# Side-chain replacements in a minibinder against PKHD-type hydroxylase xcc-b100_1388

The target was PKHD-type hydroxylase xcc-b100_1388 from Xanthomonas campestris pv. campestris.

Target sequence: MLLPIPDVLTPAQLSQLRERLDAADWADGRITAGHQSAQAKDNAQLPEDSPIAREASALVLDALSRSSTFFSAALPRRIYPPLFNRYSGGQSFGYHVDNAVRYDRSRGGADPVRTDVSATLFLSDPESYDGGELVIEDTYGTQSVKLPAGHLVIYPGTSLHKVMPVTRGTRVASFFWIQSMLRNDAQRRLLFELDVSIRRLTQDTPGHPSLIQLTGVYHNLLRQWADV

Starting binder sequence: SDEEELKELSKDAQSRFDFRAILHLLARNPDLAYLERFFANRDRDERQRRLVRIAARILRRAQ

Predicted starting complex, target first:
Amino acid sequence: MLLPIPDVLTPAQLSQLRERLDAADWADGRITAGHQSAQAKDNAQLPEDSPIAREASALVLDALSRSSTFFSAALPRRIYPPLFNRYSGGQSFGYHVDNAVRYDRSRGGADPVRTDVSATLFLSDPESYDGGELVIEDTYGTQSVKLPAGHLVIYPGTSLHKVMPVTRGTRVASFFWIQSMLRNDAQRRLLFELDVSIRRLTQDTPGHPSLIQLTGVYHNLLRQWADV
Amino acid sequence: SDEEELKELSKDAQSRFDFRAILHLLARNPDLAYLERFFANRDRDERQRRLVRIAARILRRAQ
Repeated sequence: MLLPIPDVLTPAQLSQLRERLDAADWADGRITAGHQSAQAKDNAQLPEDSPIAREASALVLDALSRSSTFFSAALPRRIYPPLFNRYSGGQSFGYHVDNAVRYDRSRGGADPVRTDVSATLFLSDPESYDGGELVIEDTYGTQSVKLPAGHLVIYPGTSLHKVMPVTRGTRVASFFWIQSMLRNDAQRRLLFELDVSIRRLTQDTPGHPSLIQLTGVYHNLLRQWADV
Repeated sequence: SDEEELKELSKDAQSRFDFRAILHLLARNPDLAYLERFFANRDRDERQRRLVRIAARILRRAQ
């Protein structure tokens, strides 16, 4: 499921985050790339063990934690600590599929995170740079995504995707992965749509007798499909 | 106490995120005991098990 989620960051949170990122020492993004993606990747990345990276990551996690839509759509079991990249001067990222598992080392170990859901949080205004669209191949064809700063897009971790060359200005974004309670994207979409429908009916027709049954269906499907 | 334990766990942004994700799910569940057992039995991460126990106690006290 490709889902844009608007206004994950408030303007104040965005300003606070950009102040830290703009002061950071950016490194060649290929230092963290896998074998295939290293050949396709041409960008800068904030080193994940730097103090600025840890502070910026904490700000993104706190903002995500307030998004009911994100929780309903992703059903997060584990989240990879948000990372940060930057594109300028014709830099791009060619078509690739992300690694199936990434290892979170932020707590001293190597904790596996399954990449069920990929996420991009846009941190540059779309009119401040040329190109830089996130292009995703999905079941309905090619989707091109370039959102306002502070907006998130989530999409299946299995998706073939690229970042178009940034030919003017600078594209700053956060990117990360979510291991969902549900491995299957179609099942996540069904539970999300059911949750949204239950919330609308609760608001529009409180006390409707079908709400008990629909809520029960949601929980029984979660019981059946959730796997960690 | 639960408040002291949560305060210590909440020094970490990952734990704050995890706790809110757990609260989101538990608040939607009419069978709170089932979801509490589900997370406790299937999650090998002791930190997350502690967060689930705290969340369940908070929701029970609010009832």

All structures were modeled and all effects on binding were estimated from them, without experimental testing.

## The loop before binder helix 4 and the face of helix 2

With R44Y, the binder was predicted to bind the target more strongly. The loop arginine had made no lasting contact, whereas tyrosine rested against target R77, and neighboring binder D43 gained a backbone hydrogen bond to target R78. A neutral ring probably suited these arginines better than another positive charge. This candidate became the parent sequence.

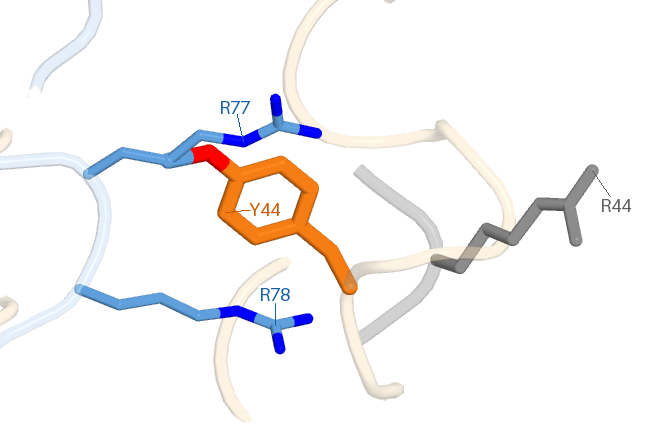
R44Y beside target R77 and R78, with the old side chain gray, the new one orange and target residues blue. Each close-up shows one of several predicted models, with close polar atoms joined by dashes; the text follows the consensus of the predictions, so the two can differ.

When F17L+R28S+F38N was made, the binder was expected to bind about equally well. In helix 2, leucine kept only target S65 and I79 from the broad patch under F17, while serine gave up a salt bridge to target D195 and lay against H219 and L222. In helix 3, N38 hydrogen-bonded to the backbone of target V228. The binder shifted, perhaps letting new contacts offset the losses, and the parent sequence was retained.

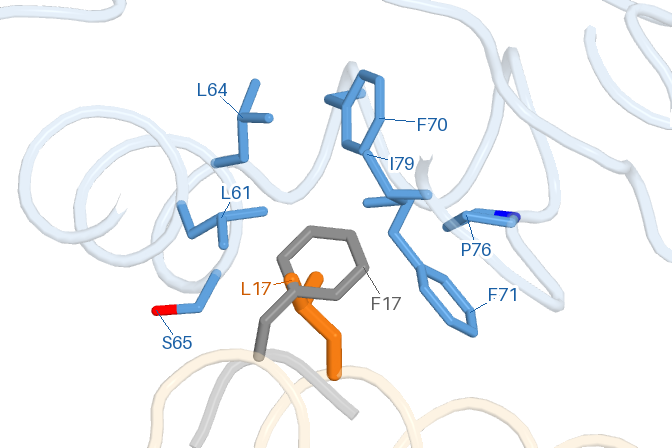
F17L among target L61, L64, S65, F70, F71, P76 and I79.

Q14Y in helix 2 was expected to leave affinity essentially intact. Glutamine had only grazed target L61, I79 and R107, while tyrosine settled against L61, P81 and R107. Binder D12 lost its salt bridge to target R107, possibly canceling the benefit of closer packing. The replacement was not kept.

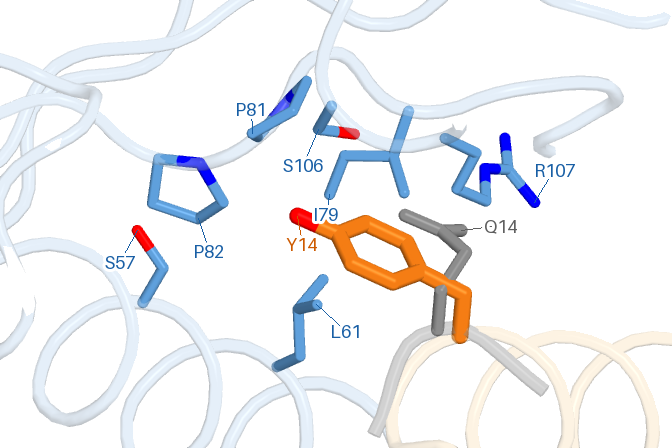
Q14Y near target L61, I79, P81 and R107.

Following R20L, the modeled complex showed impaired binding. Leucine preserved this helix 2 position's packing against target S65 and F71 but could not reproduce arginine's hydrogen bond to the S65 backbone. The shorter side chain may have covered the site too poorly to compensate, and the parent sequence kept R20.

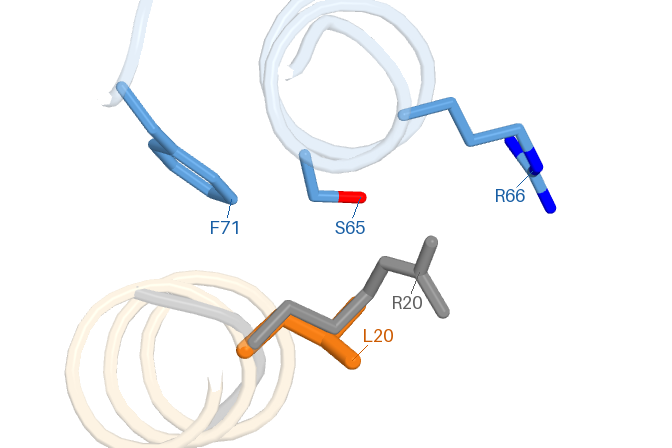
R20L beside target S65, R66 and F71.

Edited by R42M, the binder was predicted to bind more strongly. The loop arginine had lacked a stable partner, but methionine reached target M181 and V228. Its flexible, nonpolar side chain plausibly matched these hydrophobic residues better than a charged one. R42M joined R44Y in the parent sequence.

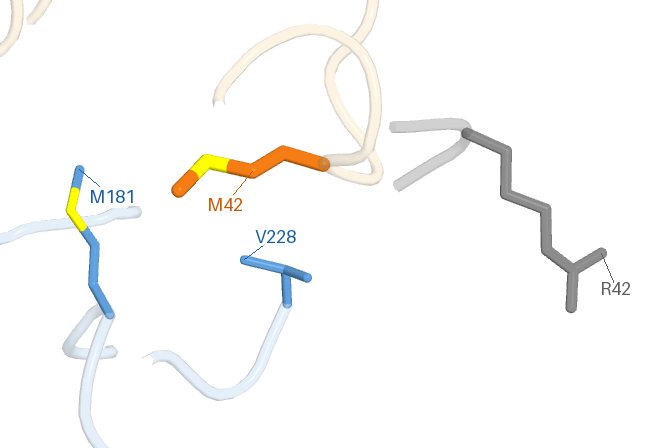
R42M with target M181 and V228, the old binder superimposed on the new pose.

Once R16K+D18R+A21F was made in helix 2, the binder was expected to bind worse. Lysine lost R16's salt bridge to target D62, and position 18, previously free, now brought a positive charge to the edge of target R77. F21 extended alanine's contact with target F71 to L75, P76 and M181. The changes to charged residues may have outweighed that packing, though none was tested alone. The candidate was dropped.

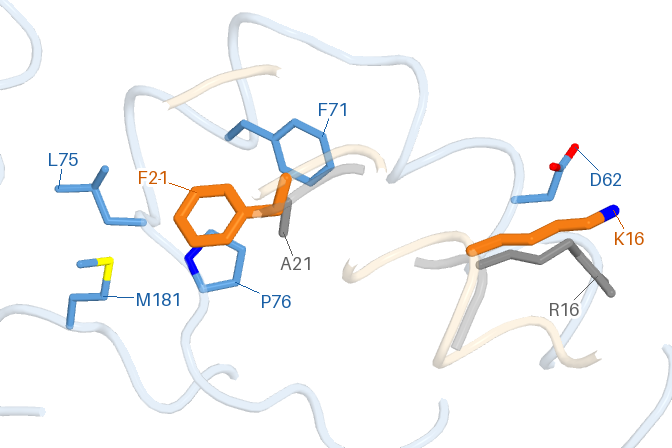
A21F and R16K with target D62, F71, L75, P76 and M181.

A13K was expected to lower affinity sharply. Alanine, near the start of helix 2, had sat against target A58; with lysine, the binder could not be placed reliably. A long, charged side chain probably did not fit where the helices approached each other, and A13 stayed.

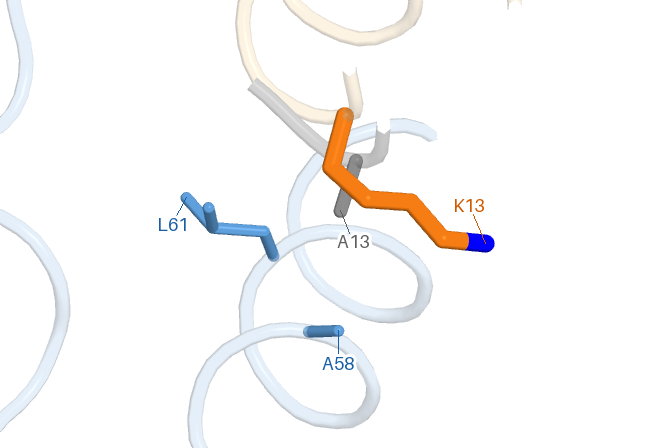
A13K with target A58 and L61.

Following H24R, the complex showed greatly impaired predicted binding. The helix 2 histidine had lain against target S68 and F71 and hydrogen-bonded to S72. Arginine kept the packing partners but bonded instead to the backbone of target S65 and R66, while binder R20 lost its own bond to S65. Competition between the two binder arginines was a possible cause, and the replacement was discarded.

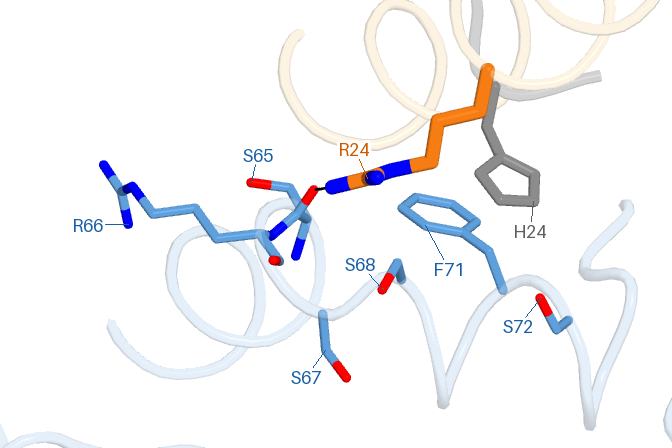
H24R alongside target S65, R66, S68, F71 and S72.

With R20F, the binder was predicted to bind about as strongly as the parent sequence, which stayed unchanged. Like leucine, phenylalanine touched target S65 and F71 without the backbone hydrogen bond. That bond therefore seemed dispensable when a broad aromatic ring covered the site.

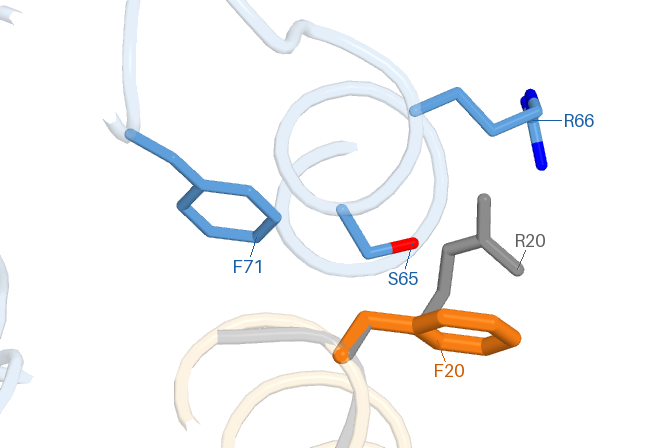
R20F beside target S65, R66 and F71.

When H24Y was made, the binder was expected to bind about equally well. Tyrosine lay across target S68, F71 and S72 and hydrogen-bonded to target D195 in place of S72. Set beside H24R, this suggested that a flat, largely neutral ring mattered more than the particular hydrogen bond. The parent sequence kept histidine.

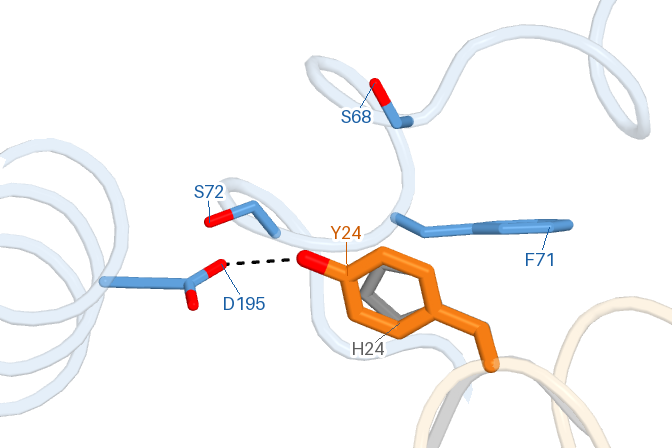
H24Y with target S68, F71, S72 and D195.

## Around target R107 and the hydrophobic patch at target F71

R47E in helix 4 was expected to lower affinity substantially. Arginine had rested against target R107 despite their like charges, and glutamate made no persistent contact, let alone a salt bridge. Binder D12 also lost its bridge to R107. Arginines can stack through their flat ends, so the apparent repulsion may have been useful packing. R47 was retained.

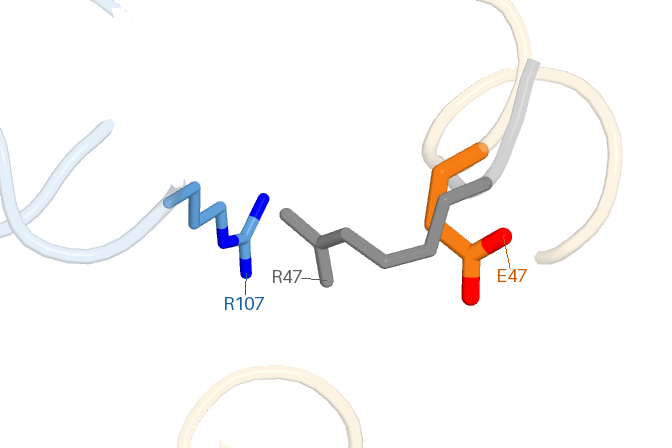
R47E with target R107.

Following F17M, modeled binding was severely impaired. Phenylalanine had nestled among target L61, L64, S65, F70, F71, P76 and I79, whereas the methionine candidate had no dependable placement and was set aside. With the surrounding binder residues unchanged, a flexible hydrophobic chain apparently could not stand in for the ring.

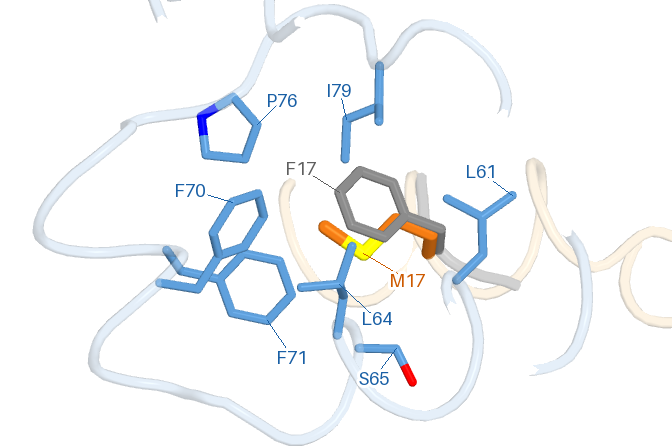
F17M with target L61, L64, S65, F70, F71, P76 and I79.

Edited by H24L+R28H+Y44K, the binder was predicted to bind less strongly. It shifted, and position 24 left target S68, F71 and S72 for H219 and L222. H28 engaged target H219 and R223 but lacked arginine's bridge to D195, while K44 lost tyrosine's light contact with target R77, R78 and M181. The cost could not be assigned to any one replacement, and none was kept.

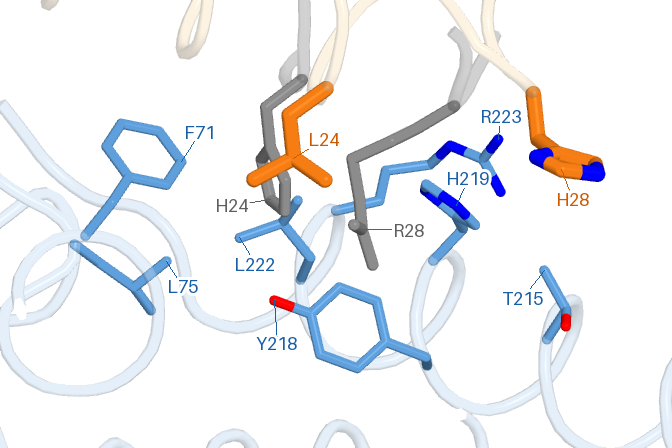
H24L and R28H near target F71, H219, L222 and R223, the old binder superimposed on the new pose.

With Q14E, the binder was expected to bind worse. Where glutamine had brushed target L61, I79 and R107, glutamate formed a salt bridge with R107 but also came close to target D104. Repulsion from that aspartate may have outweighed the attraction, and Q14 remained.

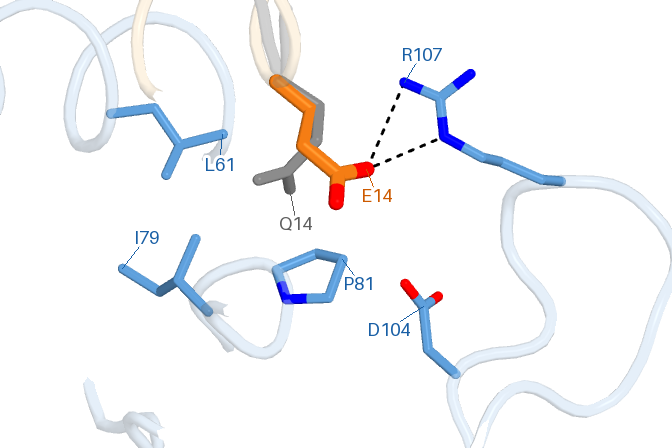
Q14E near target L61, I79, P81, D104 and R107.

Q14V+F17N+R20E was expected to lower affinity greatly. No reliable arrangement of the complex emerged, so the new contacts were unknown. The candidate removed Q14's light contacts, replaced the well-packed F17 with a polar residue and reversed the charge that had faced the backbone of target S65. Any of these could have contributed, and all were dropped.

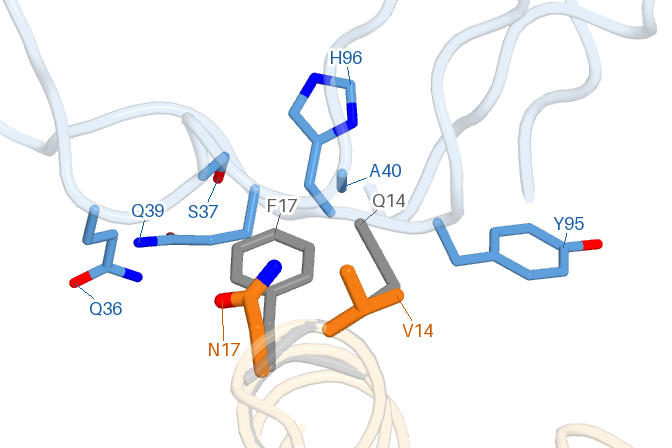
F17N and Q14V with target Q36, S37, Q39, A40, Y95 and H96, the old binder superimposed on the new pose.

Following F17L+H24T+R28T, predicted binding was heavily impaired, and the parent sequence was retained. Helix 2 lost both rings that had touched target F71, along with the arginine that bridged to target D195, and the binder's position became uncertain. Because F17L had been tolerated in another combination, the damage probably depended on the accompanying replacements.

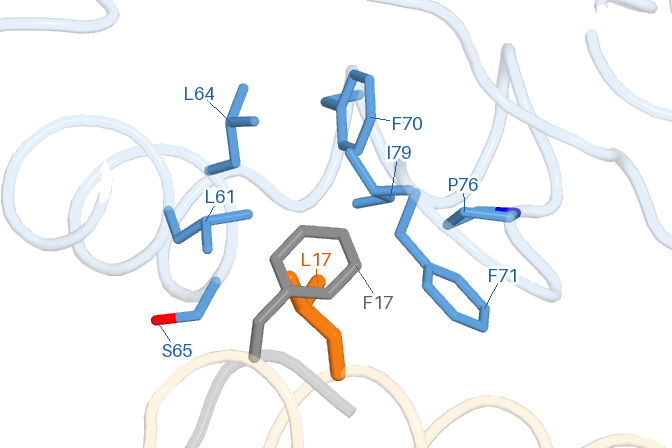
F17L with target L61, L64, S65, F70, F71, P76 and I79.

Edited by D12Q, the binder was predicted to bind far less strongly. Aspartate, in the loop before helix 2, had formed a salt bridge with target R107; with neutral glutamine, no trustworthy pose was found. The Q14Y candidate had lost that bridge without a net penalty, so this contact did not fully explain the result. D12 stayed.

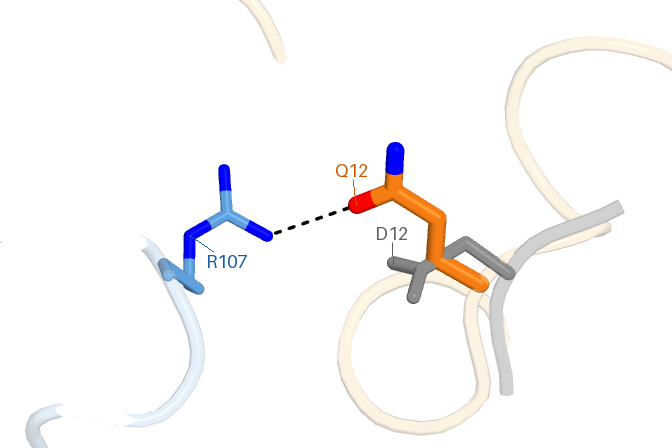
D12Q with target R107.

When D12Y was made, the binder was expected to bind much worse. Tyrosine likewise removed the charge facing target R107 and left the complex poorly defined, so it was not kept. Aspartate often stabilizes the start of a helix, and losing such a role could have accounted for both results at this position.

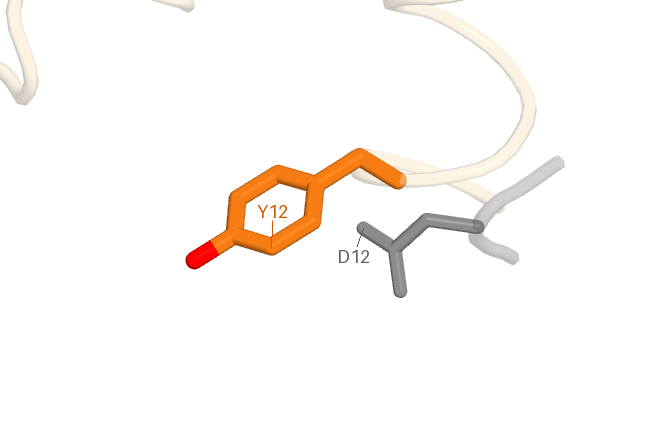
D12Y with the old binder superimposed on the new pose and no target residue near enough to draw.

F17V+A21F+H24F in helix 2 was expected to raise affinity. Valine kept only target L61, S65 and F71 from the F17 patch, but F21 reached beyond alanine's contact with F71 to target L75, P76 and M181. F24 covered target S68, F71 and S72 without histidine's hydrogen bond. Binder Q14 gained a hydrogen bond to the backbone of target I79, while binder D12 lost its salt bridge. Aromatic packing farther along the helix may have made a smaller residue at 17 acceptable, although the replacements were not separated. All three were carried forward.

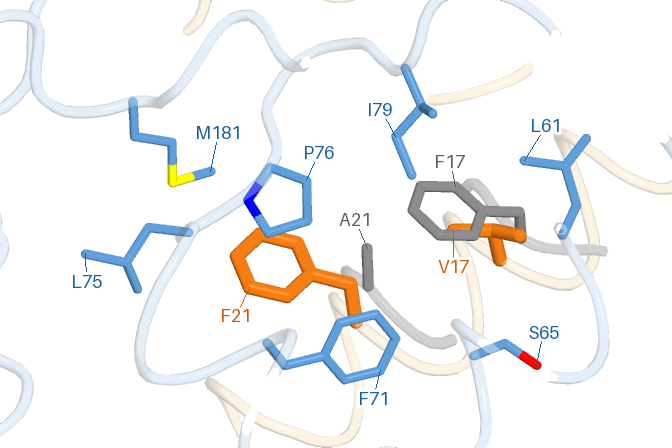
F17V and A21F among target L61, S65, F71, L75, P76, I79 and M181.

## The whole interface

The best design carried F17V+A21F+H24F+R42M+R44Y and was predicted to bind far better than the starting binder, with a confidently modeled interface.

Final binder sequence: SDEEELKELSKDAQSRVDFRFILFLLARNPDLAYLERFFANMDYDERQRRLVRIAARILRRAQ

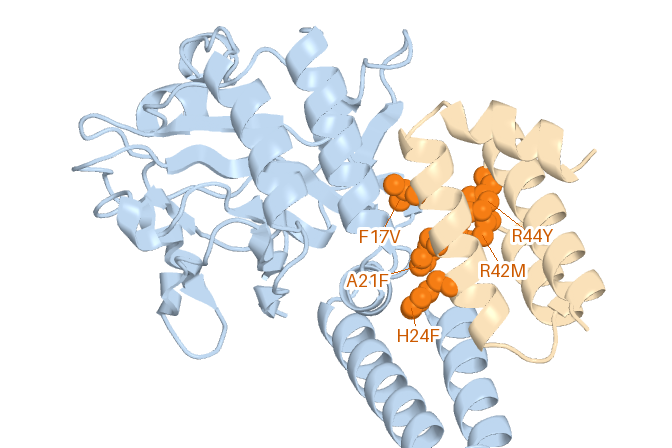
The final complex, with the target pale blue, the binder pale orange and side chains that differ from the start as orange spheres.

The predictions favored a hydrophobic face on binder helix 2 around target F71, best supplied by V17, F21 and F24 together. Around it, they favored a small alanine at 13, glutamine or tyrosine at 14, and arginine or phenylalanine at 20. Binder R16 and R28 kept salt bridges to target D62 and D195, though neither was tested alone. In helix 3, Y34 and F38 lay against target R223 and its neighbors.

In the loop before helix 4, the predictions favored uncharged packing residues over arginine: methionine at 42 against target M181 and tyrosine at 44 against target R77. Each improved computed binding as a single replacement. They also favored keeping binder D12 and R47, for reasons the contacts only partly explained.

The predictions disfavored lysine at binder position 13, leucine at 20, arginine at 24, and glutamate at 14 or 47, despite the nearby positive charge of target R107. Removing the ring at 17 was tolerated only in certain combinations, so the modeled results favored choosing positions 17, 21 and 24 as a set.